# Substitutions in an antibody Fv against a DUF2958 protein

The target was a DUF2958 domain-containing protein from Sphingomonadales.

Target sequence: MMNIRREVEARLKGFPLYSQEKLADPIVHCKLFHAYGSATWYLTEFDGQDIAFGYVTGMVADEWGYVAISELEALRIAKTIPRIECDVHFRPIIFSKLRIQEGF

Starting Fv, with heavy (HC) and light (LC) chains each numbered sequentially: VH: EVQLVESGGGLVQPGGSLRLSCAASGFTSSISFMHWVRQAPGKGLEWVASILLKSGFISYADSVKGRFTISADTSKNTAYLQMNSLRAEDTAVYYCARTDSSSPGYLSSRGMYMEYWGQGTLVTVSS VL: DIQMTQSPSSLSASVGDRVTITCRASQSVRSFLAWYQQKPGKAPKLLIYSASRLQSGVPSRFSGSRSGTDFTLTISSLQPEDFATYYCQQTFSKPRTFGQGTKVEIK

A model of the two together, with the target as the first chain:
Amino acid sequence: MMNIRREVEARLKGFPLYSQEKLADPIVHCKLFHAYGSATWYLTEFDGQDIAFGYVTGMVADEWGYVAISELEALRIAKTIPRIECDVHFRPIIFSKLRIQEGF
Amino acid sequence: EVQLVESGGGLVQPGGSLRLSCAASGFTSSISFMHWVRQAPGKGLEWVASILLKSGFISYADSVKGRFTISADTSKNTAYLQMNSLRAEDTAVYYCARTDSSSPGYLSSRGMYMEYWGQGTLVTVSS
Amino acid sequence: DIQMTQSPSSLSASVGDRVTITCRASQSVRSFLAWYQQKPGKAPKLLIYSASRLQSGVPSRFSGSRSGTDFTLTISSLQPEDFATYYCQQTFSKPRTFGQGTKVEIK
């Protein structure tokens, strides 16, 4: 069973909040997705504790924003099966190329 | 009903200190920025400092770095601005500002701008 | 630091006029721009976020747009309650700089 917190901590090590704020084209390091829905989080930064920053697709609007990893972890089916998973095959990619690749 | 209430303003001599408080009530979001923004008499708005409450990530304007300290007590839903080594140019109305998340665990780009504002507290630095 | 330059610094207009205020960023801020309204003796009020999105409870006569580093706030039909000073603010990077303000006066 995948632990998204462990993946977020590992993949975003060295990229605290605002670390990429001045880049025109930030690097996305981590992709989380709703296994039973369309929501996807493309993360660029993490505070090392709970708050990540990234681009969210597949909800009401596609937009940049903050997300609490603990609240994503709390999304469960039957209280045991996580709704949110990490794409373990995702490799770092600049945001402009990611948009083309994912079609958003 | 959401509310932000600043306190702690007053008259102080140059080189003195003041501590401002911003008490928030009626907010339900788990992720929020708290900001301090000041406005000198007859002048425009100037961002001073920000704190991301849950993470404790802090940023300051260069004009106040080393002299001002922003902090928060999340259990009391209150932010603080400790102002040391005050100068005449720090005279202003100090506003606190905040944003409320539209969804649990998610704060859109809105958290980078000031959705809610207090009424302000006046700080006068005068010899 | 990213400088935000507003124009005009003041204007006079009649009720019913279309009013346009511009804000130019010294470098790209993407769409991370907000517009605020401030009436004398009061705190600012958020009008527009993310360059063009209308804040809840703000009348639809207000709109925002972006062209590169140029941002525009438009009031399609000025009302008496719109007499105020308007500020833009970039929210892309520290410091989160404000424009110098535009005062809108009723003729």

All structures, and every verdict on whether binding rose, fell or held steady, were computed rather than measured.

## 1. HC S55R, HC Y106E and LC R96Q

Combining HC S55R, HC Y106E and LC R96Q was predicted to be harmful. In the starting Fv, HC S55 lay against target D47 and I51, and HC Y106 grazed target E63 and Y66. LC R96 made a hydrogen bond to target Y18 and a salt bridge to E21. The mutant could not be placed reliably, leaving the cause unclear, and the starting Fv remained the template.

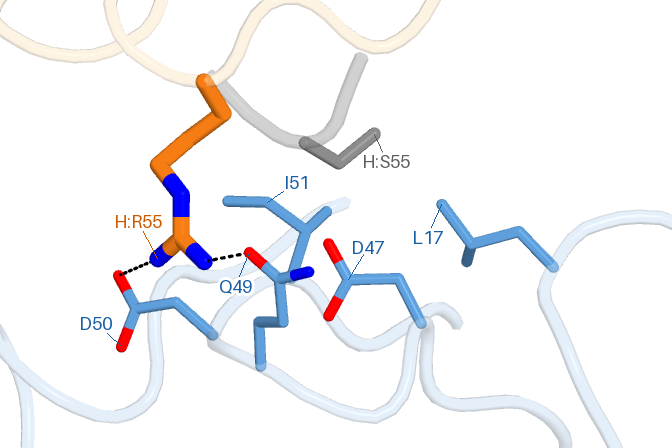
HC S55R is shown with the old side chain in gray, the new one in orange, and target L17, D47, Q49, D50 and I51 in blue. Throughout, dashed lines are the polar contacts of just the one model drawn; the description keeps to bonds found in a majority of the models.

## 2. HC L52E, HC G105S and LC R96H

HC L52E, HC G105S and LC R96H gave a predicted loss and were dropped. HC L52 had rested on target Y66, and the HC G105 backbone had hydrogen-bonded to target E71. Replacing leucine with a charged group beside an aromatic ring may have been costly, but there was no dependable model of the new contacts.

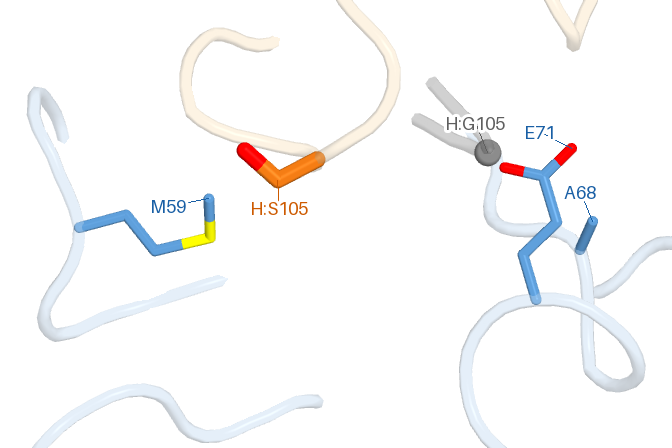
HC G105S is shown near target M59, A68 and E71, with the mutant laid onto the template's pose.

## 3. HC M112Q, LC P95V and LC R96P

The mutant carrying HC M112Q, LC P95V and LC R96P showed a large predicted gain and became the template. HC M112 had packed against target F53 and Y66, whereas the glutamine hydrogen-bonded to target Y18. Proline at LC 96 gave up the arginine's contacts with target Y18 and E21, and LC 95 had no lasting contact before or after.

The Fv also shifted. HC Y106 reached target L75 and HC S109 paired backbones with target Y66, while the bond from HC G105 to target E71 was among the contacts lost. The glutamine amide may have replaced the arginine as a polar partner for target Y18, although no substitution could be credited individually.

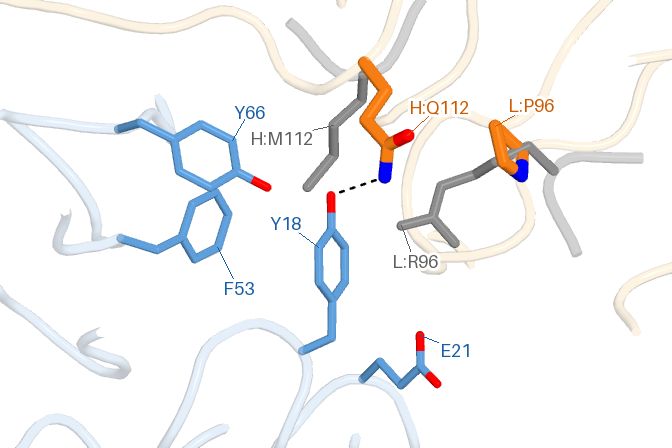
HC M112Q and LC R96P are shown with target Y18, E21, F53 and Y66.

## 4. HC S55F, HC F57R and HC S108R

On the new template, HC S55F, F57R and S108R were predicted to be highly damaging. HC 55 traded a hydrogen bond to target D47 for packing against D50 and I51. HC F57 had leaned on target Y18, but the arginine only brushed L17 and Y18. HC 108 went from faint contact to packing against target E63, while HC I31, L52 and S109 lost contacts with target Y66. The new packing apparently did not repay these losses, and the template was kept.

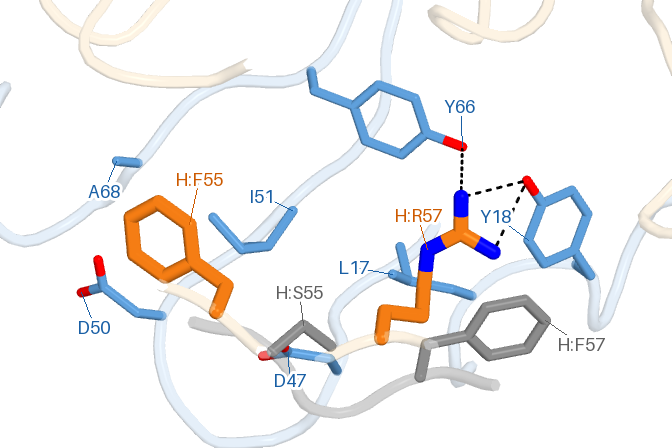
HC S55F and F57R are shown with target L17, Y18, D47, D50, I51, Y66 and A68.

## 5. HC L52F, HC S55F and HC F57R

HC L52F, S55F and F57R brought a large predicted loss and were discarded. In the template, these CDR-H2 residues had met target Y66, D47 and Y18, respectively. No trustworthy pose emerged for the mutant, so crowding of the loop by two new aromatic rings was only a possible explanation.

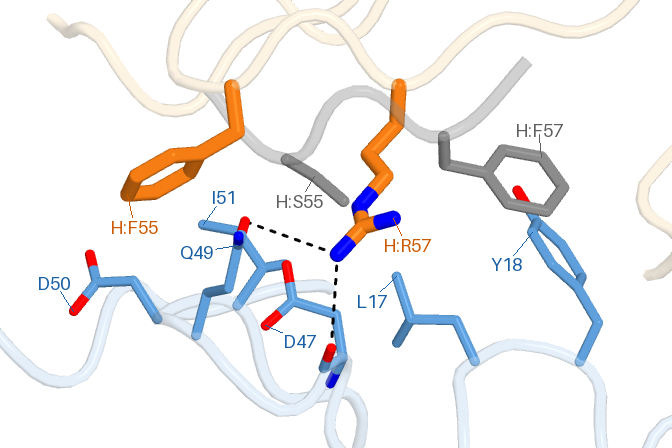
HC S55F and F57R appear beside target L17, Y18, D47, Q49, D50 and I51.

## 6. HC F57R, HC S109G and LC R53K

Together, HC F57R, HC S109G and LC R53K were predicted to be very harmful, so the template stood. HC 57 again lost its packing against target Y18. The backbone bond of HC 109 moved from target Y66 to W64, and HC G105 gained bonds to target A68 and E71. Lysine at LC 53 preserved both the salt bridge to target E63 and the bond to the D62 backbone. The missing aromatic contact at HC 57 was a plausible cause, though it was not isolated.

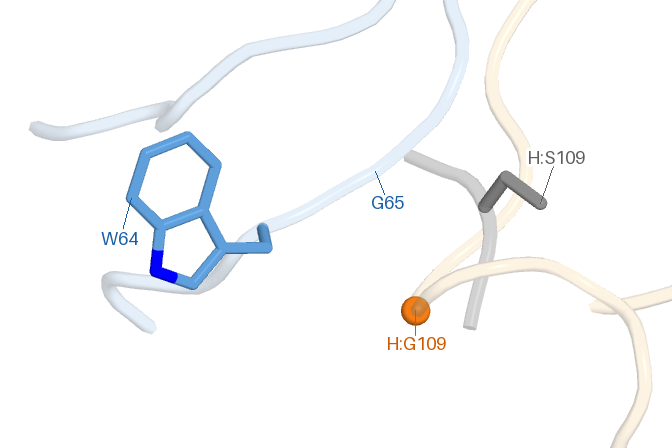
HC S109G is shown with target W64 and G65, with the template laid onto the mutant's pose.

## 7. HC F57R, HC L107I and LC F32W

With HC F57R, HC L107I and LC F32W, the predicted loss was large, and none was retained. HC 107 went from glancing contacts to packing and backbone pairing with target Y66. Tryptophan at LC 32 covered target F53 and W64 as phenylalanine had. Arginine at HC 57 once more failed to pack against target Y18, making it the likeliest culprit, although CDR-H3 contacts also rearranged.

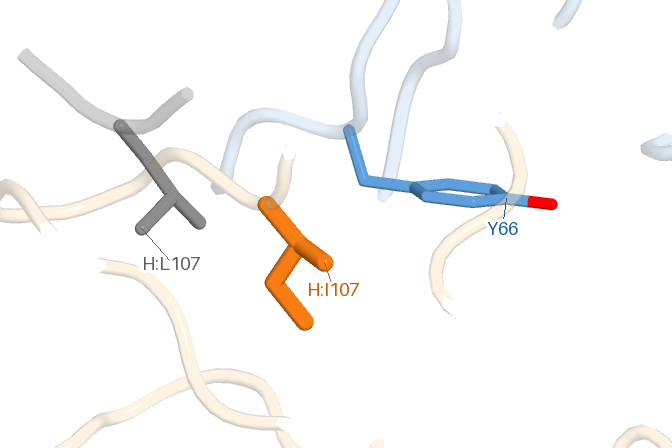
HC L107I is shown beside target Y66, with the template overlaid on the mutant's pose.

## 8. HC S55F, HC F57R and LC R53K

HC S55F, HC F57R and LC R53K were predicted to be severely damaging and were set aside. The original residues had engaged target D47, Y18 and the D62–E63 pair, respectively, and the mutant's placement was too uncertain to interpret. Since lysine had preserved the LC 53 contacts in mutant 6, suspicion fell mainly on the HC substitutions.

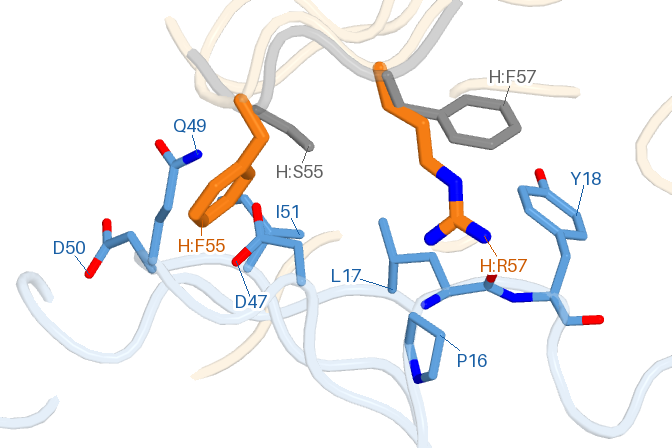
HC S55F and F57R are shown near target L17, Y18, D47 and I51, with the mutant laid onto the template's pose.

## 9. HC F33W, HC S55I and HC R110M

Introducing HC F33W, S55I and R110M led to a large predicted loss, leaving the template unchanged. HC F33 had packed against target Y66, HC S55 had bonded to target D47, and HC R110 had formed a salt bridge with target E63. No reliable complex was obtained, but neither an isoleucine nor a methionine side chain could have reproduced those polar interactions.

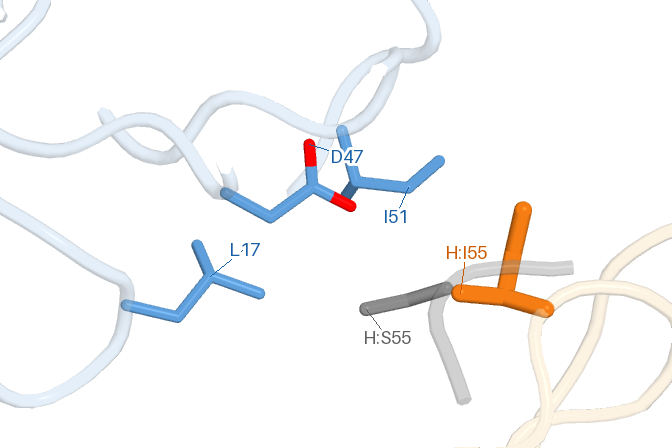
HC S55I is shown with target L17, D47 and I51.

## 10. HC S55F

HC S55F alone was predicted to be very harmful and was rejected. The hydroxyl available to bond with target D47 gave way to a bulky nonpolar ring, and the Fv could no longer be positioned with confidence. This suggested that a small polar residue suited the spot. The substitution could also have accounted for the losses in mutants 4, 5 and 8, without clearing its companions.

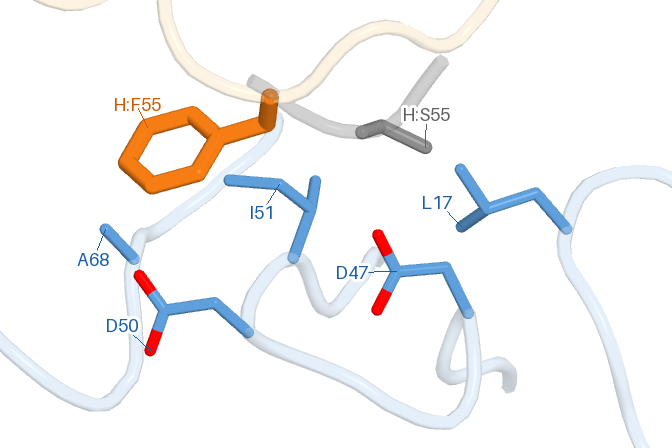
HC S55F is shown with target L17, D47, D50, I51 and A68.

## 11. LC S93N

LC S93N produced a predicted loss and was not kept. Serine had only skimmed target Y18 and E21, whereas asparagine packed against E21. Elsewhere, HC G105 and L107 gained contacts, but hydrogen bonds from HC S109 to target Y66 and from LC R30 to target L23 disappeared. This mixed exchange did not clearly explain the outcome.

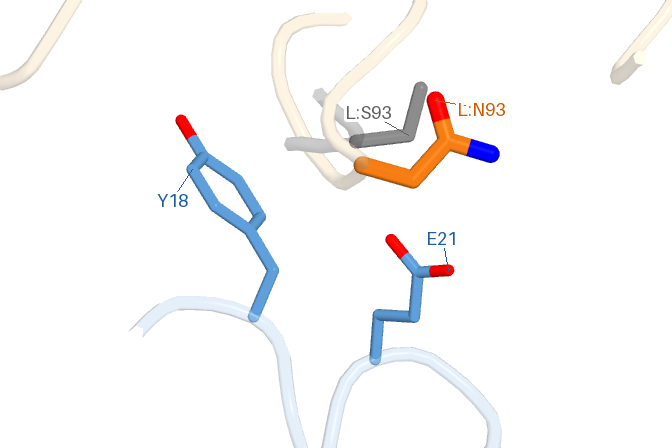
LC S93N is shown beside target Y18 and E21.

## 12. HC S109G

By itself, HC S109G was predicted to be advantageous, and this mutant became the template. The backbone bond at HC 109 moved from target Y66 to W64 as the pose shifted. HC G105 paired with the backbone of target A68, and HC Y106 left target L75 and hydrogen-bonded to E63. HC L52 moved from target Y66 to I51, while LC F32 lost target F53.

Glycine's conformational freedom probably helped CDR-H3 align with the target strand. The result also suggested that the loss in mutant 6 had involved its other substitutions.

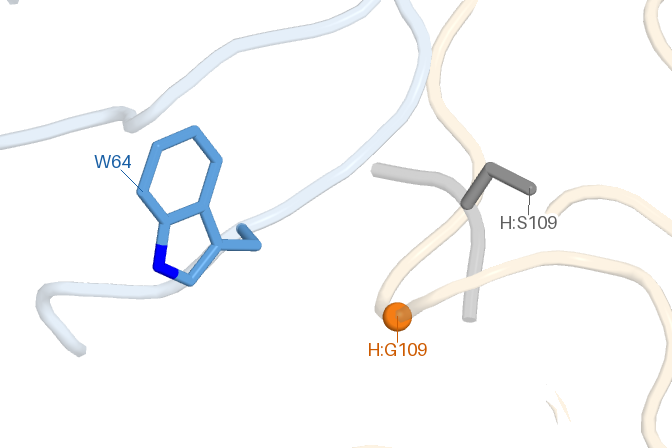
HC S109G is shown with target W64, with the earlier Fv laid onto the new pose.

## 13. HC I31F, HC G105A and HC L107I

The combination of HC I31F, G105A and L107I was predicted to be highly damaging and was not carried forward. HC 31 kept target I51, Y66 and V67 but lost A68. Alanine at HC 105 retained the backbone bond to target A68 and added packing against E71, and HC 107 held its contacts with target Y66. HC L52 lost target I51, while HC K54 gained a salt bridge to target E71. Added bulk may have strained the fit, but such modest contact changes did not explain the size of the loss.

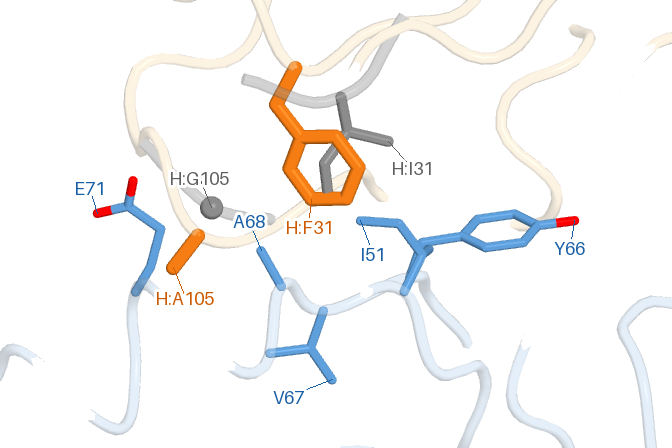
HC I31F and G105A are shown with target I51, Y66, V67, A68 and E71.

## 14. HC G56N, HC Y106H and HC G111F

For HC G56N, Y106H and G111F, the prediction was a loss, and the template stayed. Asparagine at HC 56 gained a bond to the backbone of target D47, whereas phenylalanine at HC 111 found no stable partner. Histidine at HC 106 still packed against target E63 and G65, but lacked tyrosine's contacts with V56 and Y66 and its hydrogen bond to E63. Its shorter reach may have contributed.

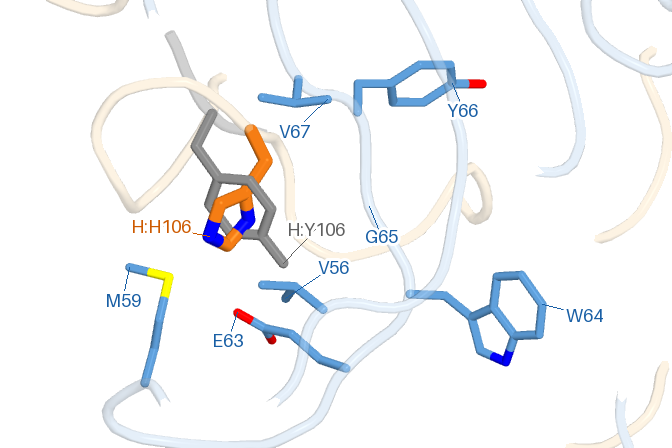
HC Y106H is shown with target V56, M59 and E63 through V67.

## 15. HC R110L

HC R110L caused a large predicted loss and was not adopted. Arginine had packed against target Y18, F53 and Y66, hydrogen-bonded to Y66 and formed a salt bridge with E45. Leucine scarcely reached target W64 and Y66, and HC Y106 lost its hold on target E63 and Y66. The site appeared to favor a long side chain that could lie among the rings and bring a positive charge to the glutamate.

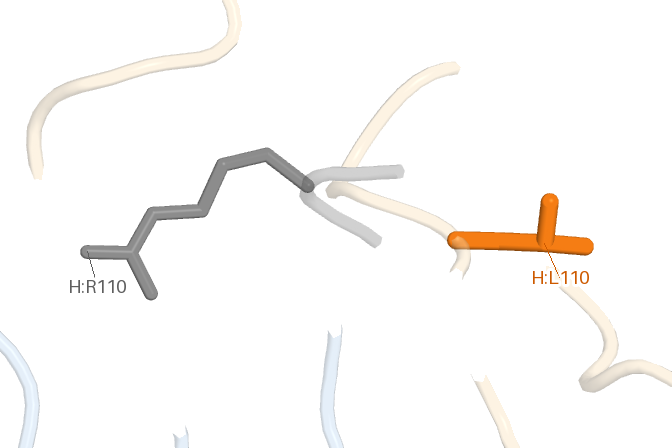
HC R110L is shown with the template laid onto the mutant's pose and no target residue close enough to draw.

## Final design and target preferences

Mutant 12 was the best overall, carrying HC S109G, HC M112Q, LC P95V and LC R96P. It showed a large predicted gain over the starting Fv, and its interface was modelled with confidence.

Final sequence: VH: EVQLVESGGGLVQPGGSLRLSCAASGFTSSISFMHWVRQAPGKGLEWVASILLKSGFISYADSVKGRFTISADTSKNTAYLQMNSLRAEDTAVYYCARTDSSSPGYLSGRGQYMEYWGQGTLVTVSS VL: DIQMTQSPSSLSASVGDRVTITCRASQSVRSFLAWYQQKPGKAPKLLIYSASRLQSGVPSRFSGSRSGTDFTLTISSLQPEDFATYYCQQTFSKVPTFGQGTKVEIK

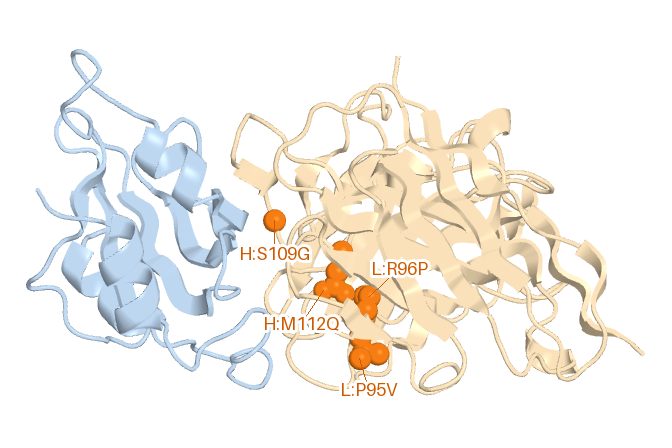
The final complex is shown with the target in pale blue, the Fv in pale orange and the substituted side chains as orange spheres.

The predictions favored a CDR-H3 running along the target strand, with the backbones of HC G105, L107 and G109 bonded to target A68, Y66 and W64. Glycine was preferred to serine at HC 109. At HC 110, arginine was strongly preferred to leucine, linking target E45 with the aromatic patch of Y18, F53 and Y66. A small hydrogen-bonding residue suited HC 55, opposite target D47.

Less directly, the combined mutants supported phenylalanine at HC 57 and glutamine at HC 112 against target Y18, tyrosine at HC 106 against target E63, and isoleucine at HC 31 against target I51 and Y66 through A68. In the final model, LC F32 added aromatic packing against target W64, and LC R53 paired its charge with target E63.

The predictions argued against bulky nonpolar residues at HC 55, removing the charge at HC 110, and asparagine at LC 93. Arginine at HC 57 also looked best avoided, since every mutant carrying it showed a large predicted loss, although it was never tried alone.